Student: Which surface of the target does this nanobody cover? The target is an HPt domain-containing protein from Bdellovibrio sp. NC01.

Target sequence: MHDPELLVTVEDLLRLRELDGGEMELMKSVSDYFFKTIFQDFERIQKLNEQEKLFEAQEEAHRLRASCLSLGLRPLGELFGAIEKNFVLWDEHGRREHLVRIEFCLNQSTKELSKVLESLLG

Starting nanobody: QVQLQESGGGLVQAGGSLRLSCAASAAIFRSNGMGWYRQAPGKERAAAAAATVSGSTRAADSVKGRFTISRDNAKNTVYLQMNSLKPEDTAVYYCAAGDSDDPDKIYWGQGTQVTVSS

Backbone model:
Amino acid sequence: MHDPELLVTVEDLLRLRELDGGEMELMKSVSDYFFKTIFQDFERIQKLNEQEKLFEAQEEAHRLRASCLSLGLRPLGELFGAIEKNFVLWDEHGRREHLVRIEFCLNQSTKELSKVLESLLG
Amino acid sequence: QVQLQESGGGLVQAGGSLRLSCAASAAIFRSNGMGWYRQAPGKERAAAAAATVSGSTRAADSVKGRFTISRDNAKNTVYLQMNSLKPEDTAVYYCAAGDSDDPDKIYWGQGTQVTVSS
């Protein structure tokens, strides 16, 4: 991290509130689904990587990037974006290192998102 | 100074063959995976085939068995042999290299047009 980038960009989350007419229901719905599914979805990418199904891993990463960005998780979204664009160019070691970075960022991002959502709902 | 330079594109009839070439600087070629991406009209650029530094190769399902990527270490050149070409293979083809120091960065060539007529 060059700049202590915010794991969560609150302005992106607030855009969900704008789309919901000022209500918090869409934000909560999108975030609940994300928390429910993101670790399982990441495990699917890890499995695709182990199977050398790299084009499929890139497709799944595209979807996960979009999910991250919708919730303001820009650093995590960028890490999935690198899979989407570059995984086929990397050897196994480089791919494994990148997945470790994602795992760390995912754990930190979900904790921070929980804190931000608690603040916004309070 | 040119980092990646493609050549070999052109017009070909369906069922035909073309070989694309991409010359890279020694530093880029030696250190990074190389690949061919393509952008068909109205679509986003997508990976077609890639060869890693260790020599592993992979190709998208849509071209598997028809396209073969290879590396020539003596010439710092990567090739894409395209056989049994179909009209849907029509696209601008881009040579690409990863960046071992920055996983978010790809070096791109300028692209070469491949047009497959029916």
């Amino acid at each position: 991290m060059h700049d202590p980038e915010l794991l969560v960009t609150v302005e992106d989350l607030l855009r969900l509130r704008e789309l919901d007419g000022g209500e918090m229901e869409l934000m909560k719905s999108v975030s609940d689904y994300f928390f429910k599914t993101i670790f399982q979805d990441f495990e699917r990418i890890q499995k695709l990587n182990e199977q050398e199904k790299l084009f499929e891993a890139q497709e799944e990463a595209h979807r996960l990037r979009a999910s991250c960005l919708s919730l303001g998780l820009r650093p995590l979204g960028e890490l999935f974006g690198a899979i989407e664009k570059n995984f086929v160019l990397w050897d196994e070691h480089g791919r494994r290192e990148h997945l470790v970075r994602i795992e760390f960022c995912l754990n930190q991002s979900t904790k921070e998102l929980s804190k931000v959502l608690e603040s916004l709902l309070g | 100074q040119v980092q990646l330079q493609e050549s070999g594109g052109g017009l070909v009839q369906a069922g035909g063959s073309l070989r694309l070439s991409c010359a890279a600087s020694a530093a880029i070629f030696r250190s990074n995976g190389m690949g061919w991406y393509r952008q068909a009209p109205g679509k986003e650029r997508a990976a077609a085939a890639a060869a890693t530094v260790s020599g592993s190769t992979r190709a998208a399902d849509s071209v598997k068995g028809r396209f073969t990527i290879s590396r020539d270490n003596a010439k710092n050149t990567v090739y894409l042999q395209m056989n049994s070409l179909k009209p849907e293979d029509t696209a601008v083809y881009y040579c690409a290299a990863g960046d071992s120091d920055d996983p978010d960065k790809i070096y791109w060539g300028q692209g070469t047009q491949v047009t497959v007529s029916s």

Tutor: It covers the target's stretch from K85 to D91, where a helix runs into a loop, along with nearby E52 and F55. Hydrophobic F55, V88, L89 and W90 lie among polar and charged groups. Both chains are numbered sequentially, without an antibody numbering scheme. All structures and binding effects here are computed, not measured.

Student: Is the binder change K105Y a gain, a loss or neutral for binding?

Tutor: Neutral, by prediction. Lysine at this CDR3 position only grazes the target's N86, and tyrosine does the same. Neither the charge nor the ring seems to find a useful partner, so the starting design remains the current lead.

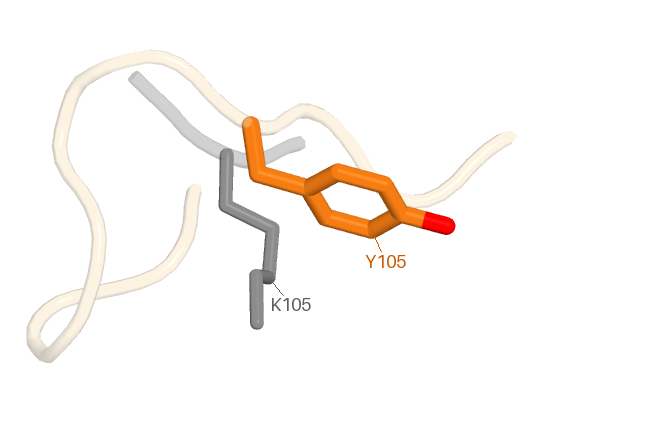
K105Y, with no target residue near enough to draw; close-ups show the old side chain in gray, the new in orange and target residues in blue. Only one of the repeated predictions is pictured each time, with dashes for its possible hydrogen bonds; the text follows the consensus of the predictions, so the two can differ.

Student: Is complex formation favoured or disfavoured by R58L, in CDR2?

Tutor: Strongly disfavoured in the model. The binder's R58 forms a salt bridge with the target's E52, packs against F55 and V88, and hydrogen-bonds to the V88 backbone, despite the like charge of R95 nearby. Leucine yields no reliable bound structure, probably because it keeps hydrophobic bulk but lacks the reach and polar tip.

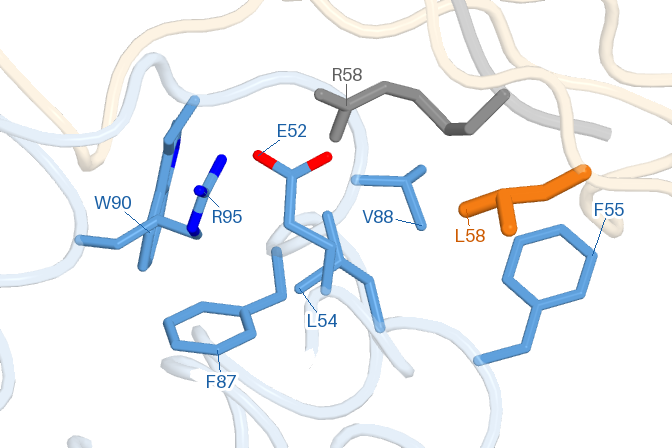
R58L beside target residues E52, F55, V88, W90 and R95.

Student: Does the S54E variant outperform the current lead?

Tutor: No, it is predicted to do far worse. This CDR2 serine hydrogen-bonds to the target's D91 through both backbone and side chain. With glutamate, the binder has no dependable placement. Replacing a small hydrogen-bond donor with a longer acid, right beside another acid, is the likely trouble.

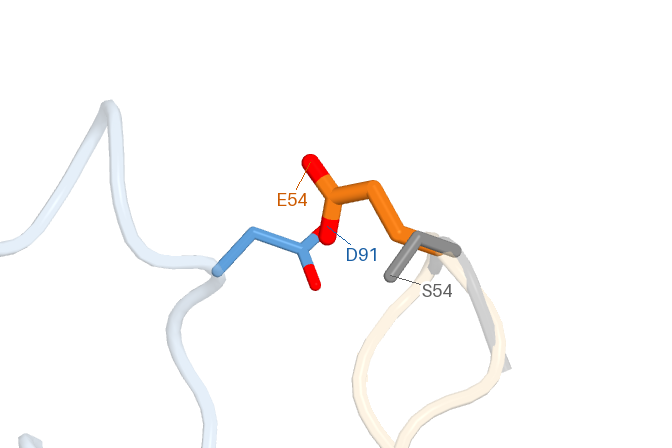
S54E and target D91, with the variant laid onto the earlier design's pose.

Student: How would you label G35A, in CDR1?

Tutor: A large predicted loss. The glycine sits at the edge of contact with the target's L89, and with alanine the model cannot settle on a complex. Even a methyl group may be too much for that space.

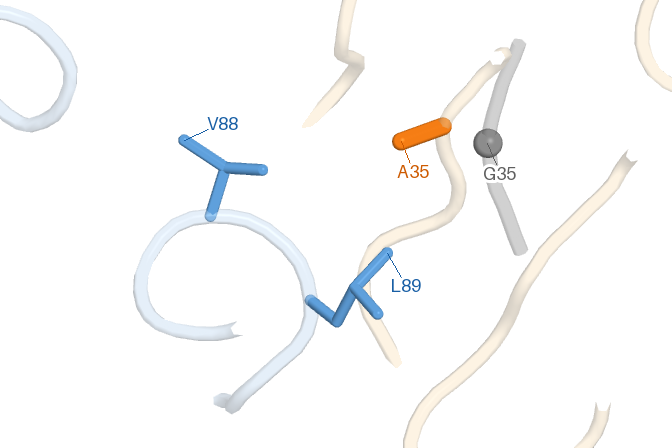
G35A near target V88 and L89.

Student: Does V53A favour or disfavour the complex?

Tutor: Neither; computed binding is about the same. Valine and alanine at this CDR2 position both just brush the target's D91, so the extra carbons appear to contribute little. The current lead keeps valine.

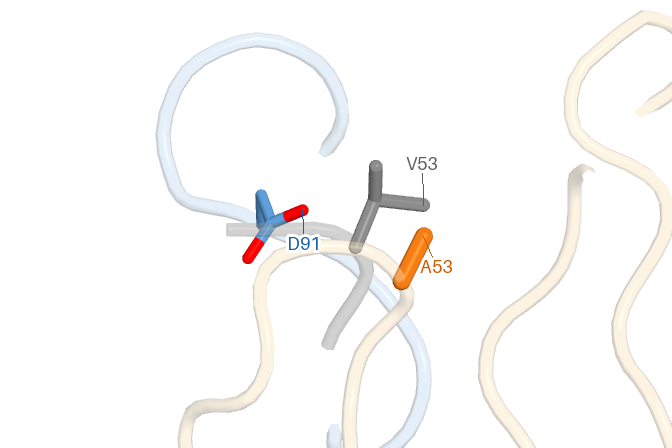
V53A near target D91.

Student: Would A50T beat the current lead?

Tutor: No, it falls far behind in the prediction. The binder's A50, in CDR2, packs against the target's V88, while the threonine variant has no convincing docked arrangement. A branched, partly polar side chain probably fits poorly where a methyl group meets a hydrophobic neighbour.

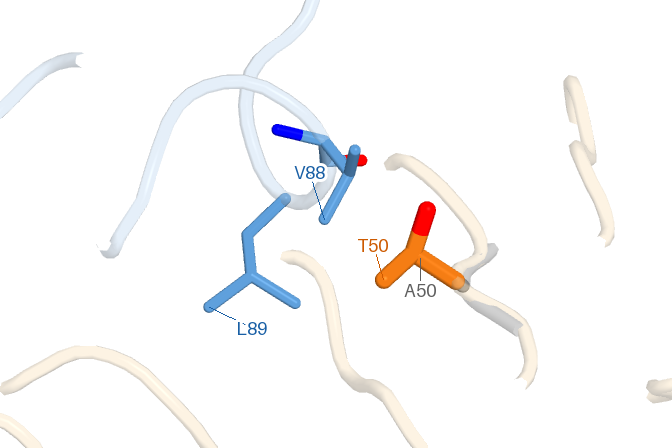
A50T with target V88 and L89, the variant laid onto the earlier design's pose.

Student: Gain, loss or neutral for G35I?

Tutor: A large loss, as modelled. Unlike glycine, isoleucine packs against the target's V88 and L89, but the binder shifts. Its T52 picks up target L89, and its R58 picks up target L54. Meanwhile its Y37 loses a hydrogen bond to the target's K85 backbone, and T52 loses both its bond and its packing with D91. The new packing seems a poor trade for those polar contacts.

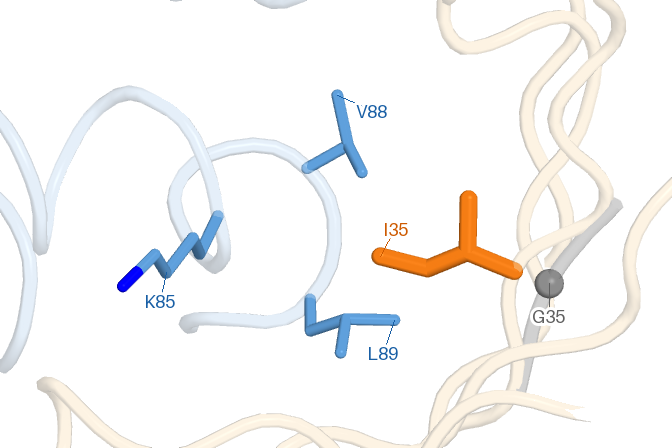
G35I with target K85, V88 and L89, the old binder laid onto the new pose.

Student: Is binding favoured by S54N?

Tutor: It is predicted to be disfavoured, though less severely than with glutamate. The serine's hydrogen bonds to target D91 disappear, and asparagine keeps no stable contact, although binder R58 gains packing on target L54. Asparagine can donate hydrogen bonds too, so size and geometry probably matter here as well as charge.

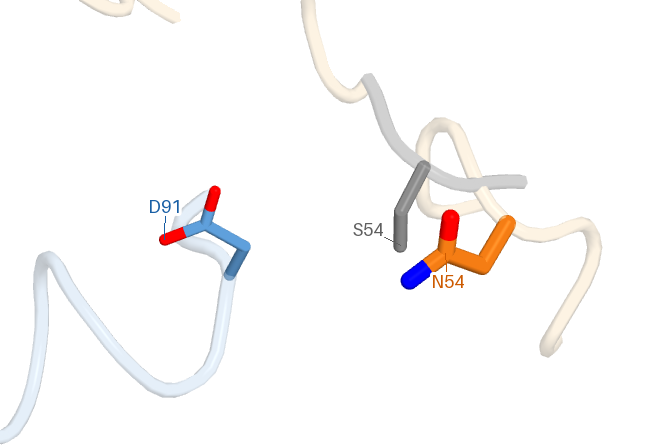
S54N beside target D91.

Student: Does G98A, in CDR3, outperform the current lead?

Tutor: Yes, it is predicted to bind better. Glycine only skims the target's L89, whereas alanine packs against both N86 and L89. The binder's S100 also gains packing on target W90 and G94. There are apparent costs: binder I106 loses its packing on N86, and binder D101 approaches the like-charged target E97. The methyl group plausibly fills a gap and steadies the loop. This variant becomes the current lead.

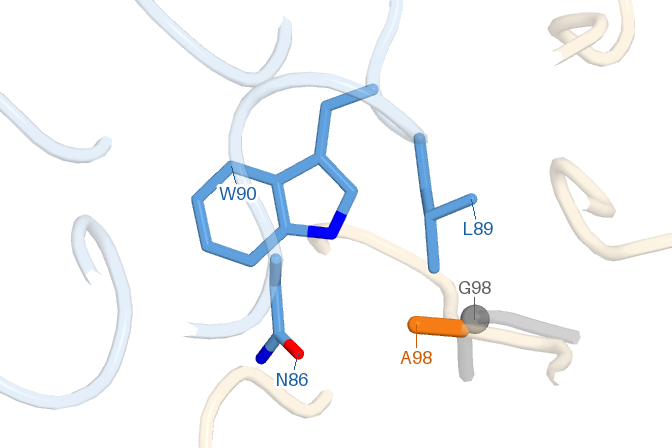
G98A with target N86, L89 and W90.

Student: With G98A carried forward, how would you label R58Y?

Tutor: A large computed loss. In the current lead, this arginine packs on the target's F55 and V88 and hydrogen-bonds to the backbone at V88 and W90. Tyrosine gives no trustworthy complex. Its ring could pack in principle, but a rigid side chain with one hydroxyl probably cannot reproduce those bonds.

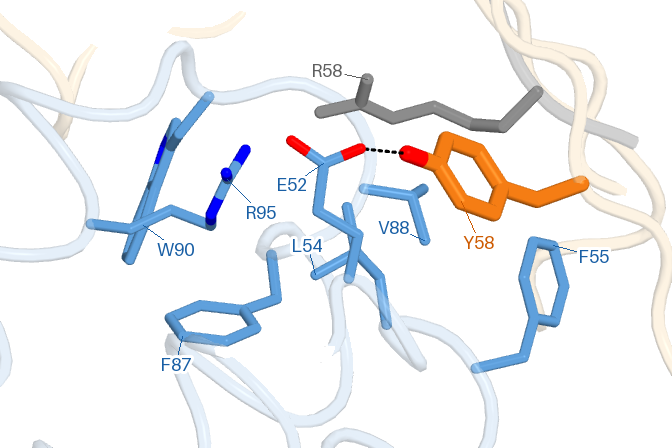
R58Y among target E52, F55, V88, W90 and R95.

Student: Is the complex favoured or disfavoured by A59G, in CDR2?

Tutor: Heavily disfavoured, the model says. Both residues make only glancing contact with the target's F55, and the losses lie elsewhere. Binder T52 stops packing on target W90, binder R58 loses its bond to the V88 backbone, and binder S100 leaves G94. Glycine may loosen the backbone that positions R58.

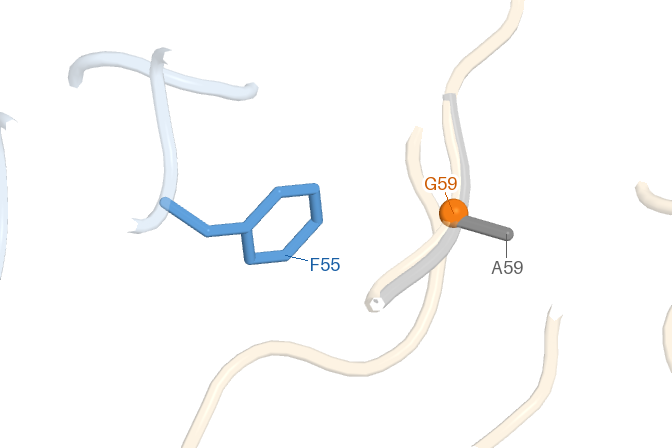
A59G near target F55.

Student: Does G35T do better than the current lead?

Tutor: No, it is expected to do much worse. Where glycine lies just within reach of target L89, threonine leaves the binding arrangement unresolved. Alanine, isoleucine and threonine all fare badly, which suggests that this position needs the room glycine leaves.

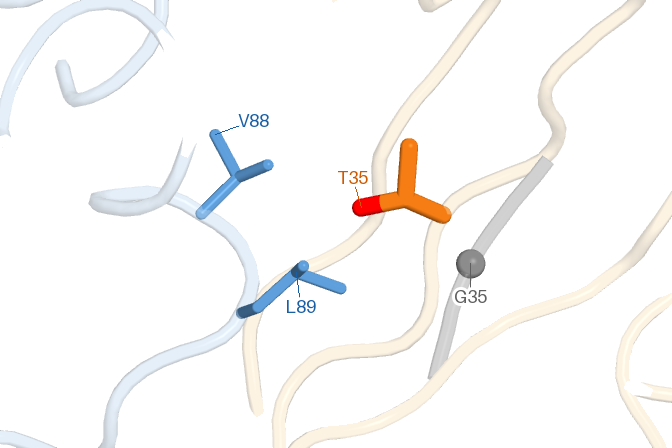
G35T near target V88 and L89.

Student: Is A59I a gain, a loss or neutral?

Tutor: Neutral in the prediction, so alanine stays. Isoleucine makes no more contact with target F55 than alanine does. Taken with the glycine result, this suggests that having a side chain matters here, perhaps to restrain the backbone, while extra bulk adds nothing.

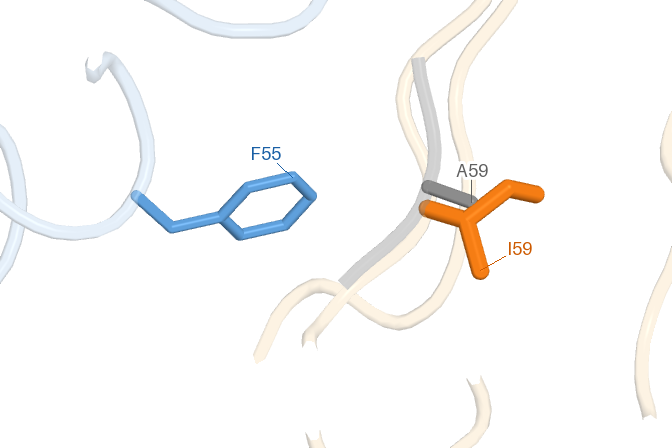
A59I near target F55.

Student: Does D99V, in CDR3, favour complex formation?

Tutor: It disfavours it, by the model's estimate. Aspartate lightly touches the target's W90, while valine has no lasting contact. Binder I106 gains packing on target K85 and N86, but binder A98 loses N86, and S100 loses W90 and G94. A branched hydrophobic residue may reshape the loop, undoing much of the packing that came with G98A.

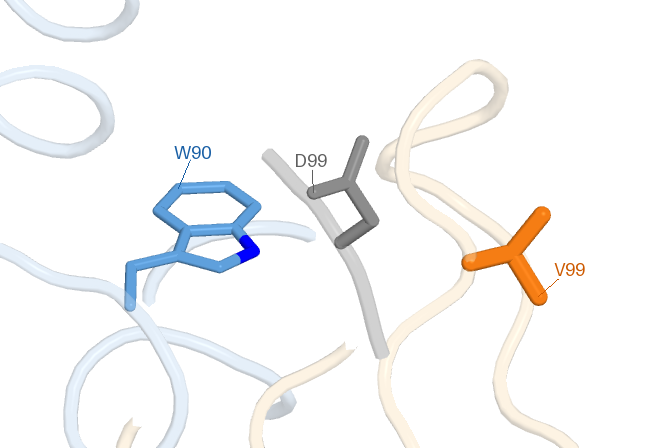
D99V near target W90.

Student: Does R58K outperform the current lead?

Tutor: No, predicted binding is far worse. Arginine's packing on target F55 and V88 and its bonds to the target backbone give way to an uncertain placement. Since lysine keeps the positive charge, charge alone seems insufficient. Arginine's flat guanidinium group, with several hydrogen-bond donors, is probably what this site suits.

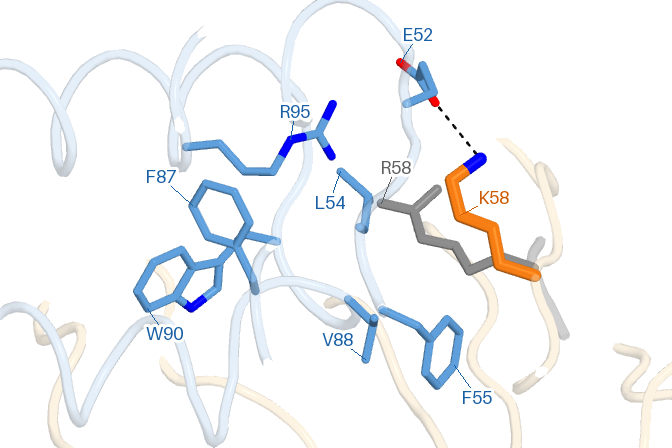
R58K among target E52, F55, V88, W90 and R95.

Student: Which label does A50W get?

Tutor: A large predicted loss. Alanine rests against the target's V88, and with tryptophan no credible complex emerges. As both threonine and tryptophan do badly, limited space is a likelier explanation than polarity alone.

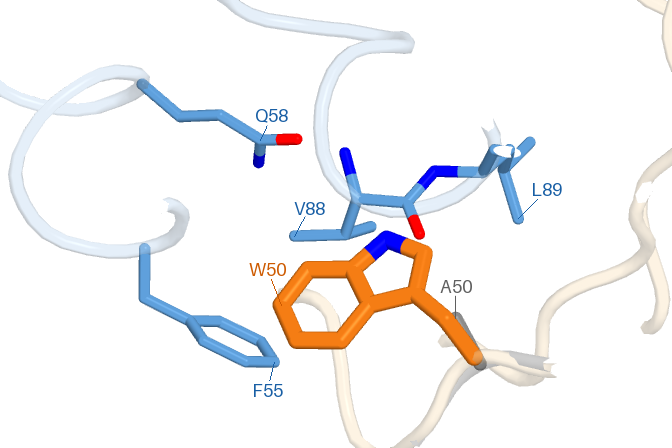
A50W with target F55, Q58, V88 and L89, the variant laid onto the earlier design's pose.

Student: Is the complex favoured or disfavoured by A97I, in CDR3?

Tutor: Strongly disfavoured, as computed. Alanine's marginal contact with target L89 goes, and isoleucine makes no consistent one. Binder I106 regains target N86, but binder T52 loses its packing on W90 and D91 and its hydrogen bond to D91. Bulk at the base of CDR3 may disturb how the binder seats, though the contacts do not show how.

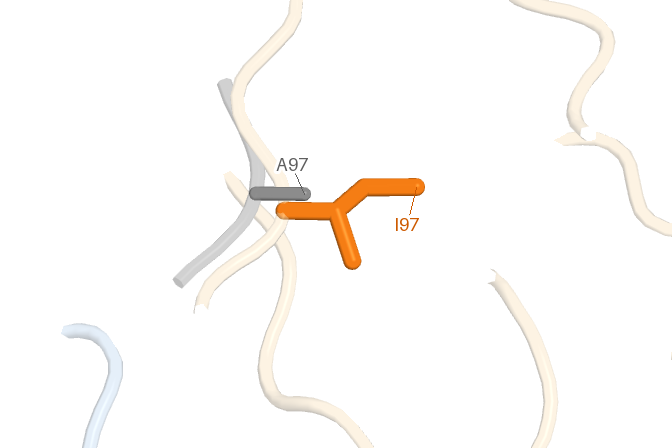
A97I, with no target residue near enough to draw.

Student: Does A98P improve on the current lead?

Tutor: No, it trails badly in the prediction. Alanine packs against target N86 and L89, while the proline variant has no well-defined bound position. Proline restricts the backbone and removes its amide hydrogen, either of which could distort this part of CDR3.

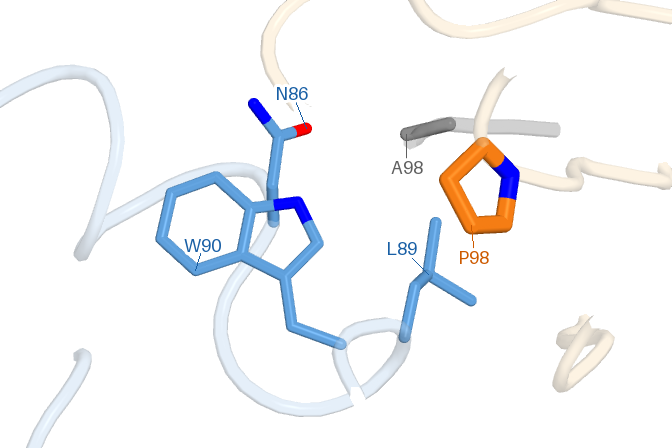
A98P with target N86, L89 and W90.

Student: Gain, loss or neutral for D99S?

Tutor: A predicted gain, making this the current lead. Serine, like aspartate, scarcely touches target W90, but binder D101 no longer sits close to the like-charged target E97. Less repulsion may help. Valine also removes the charge at binder position 99 and does worse, so a small polar residue probably suits the loop's shape too.

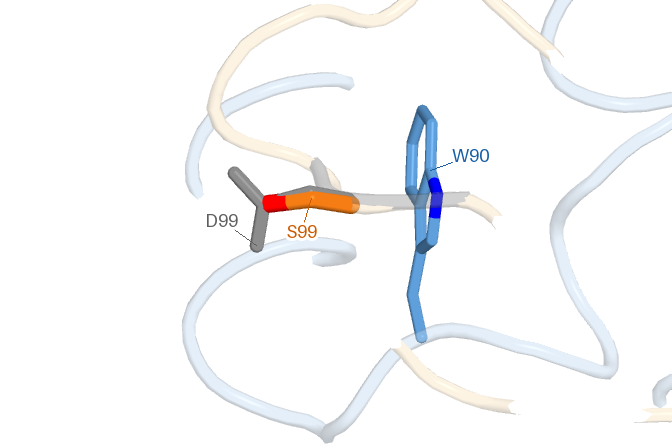
D99S near target W90.

Student: Which design is best overall?

Tutor: The one carrying G98A/D99S, which is predicted to bind far better than the start, with a confidently modelled interface.

Final nanobody: QVQLQESGGGLVQAGGSLRLSCAASAAIFRSNGMGWYRQAPGKERAAAAAATVSGSTRAADSVKGRFTISRDNAKNTVYLQMNSLKPEDTAVYYCAAASSDDPDKIYWGQGTQVTVSS

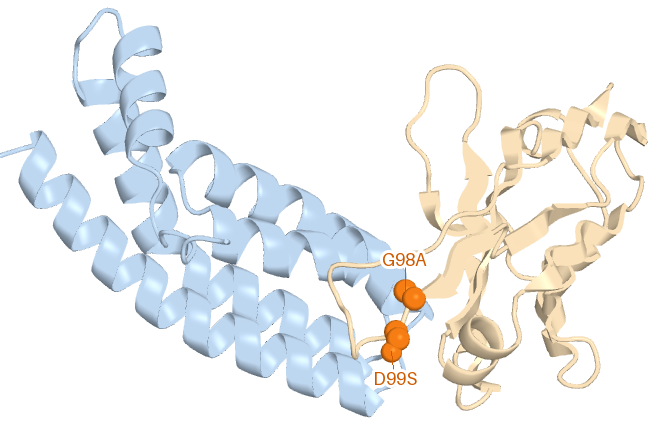
The whole final complex, with the target in pale blue, the binder in pale orange and the side chains that differ from the start as orange spheres.

Student: What does this target want from a binder?

Tutor: The predictions favour arginine at binder position 58, which in the final design pairs with target E52, packs on L54, F55 and V88, and bonds to the backbone at V88 and W90. They also favour a small hydroxyl at binder position 54, joining T52 in hydrogen-bonding to target D91.

Around target V88 and L89, they favour small binder residues: glycine at 35 and alanine at 50, 97 and 98. Serine is the preferred choice at binder position 99, next to S100, which packs on target W90 and G94. The binder's Y37 and P103 bond to the target's K85 backbone and N86 respectively, and its A47 and A60 pack on F55, though no variant tests those four.

The predictions argue against replacing the binder's R58 or S54, adding bulk at 35, 50 or 97, and using glycine at 59, proline at 98 or valine at 99. Binder positions 53 and 105 tolerate the changes tried, but light contact is no guarantee that a position is free to change.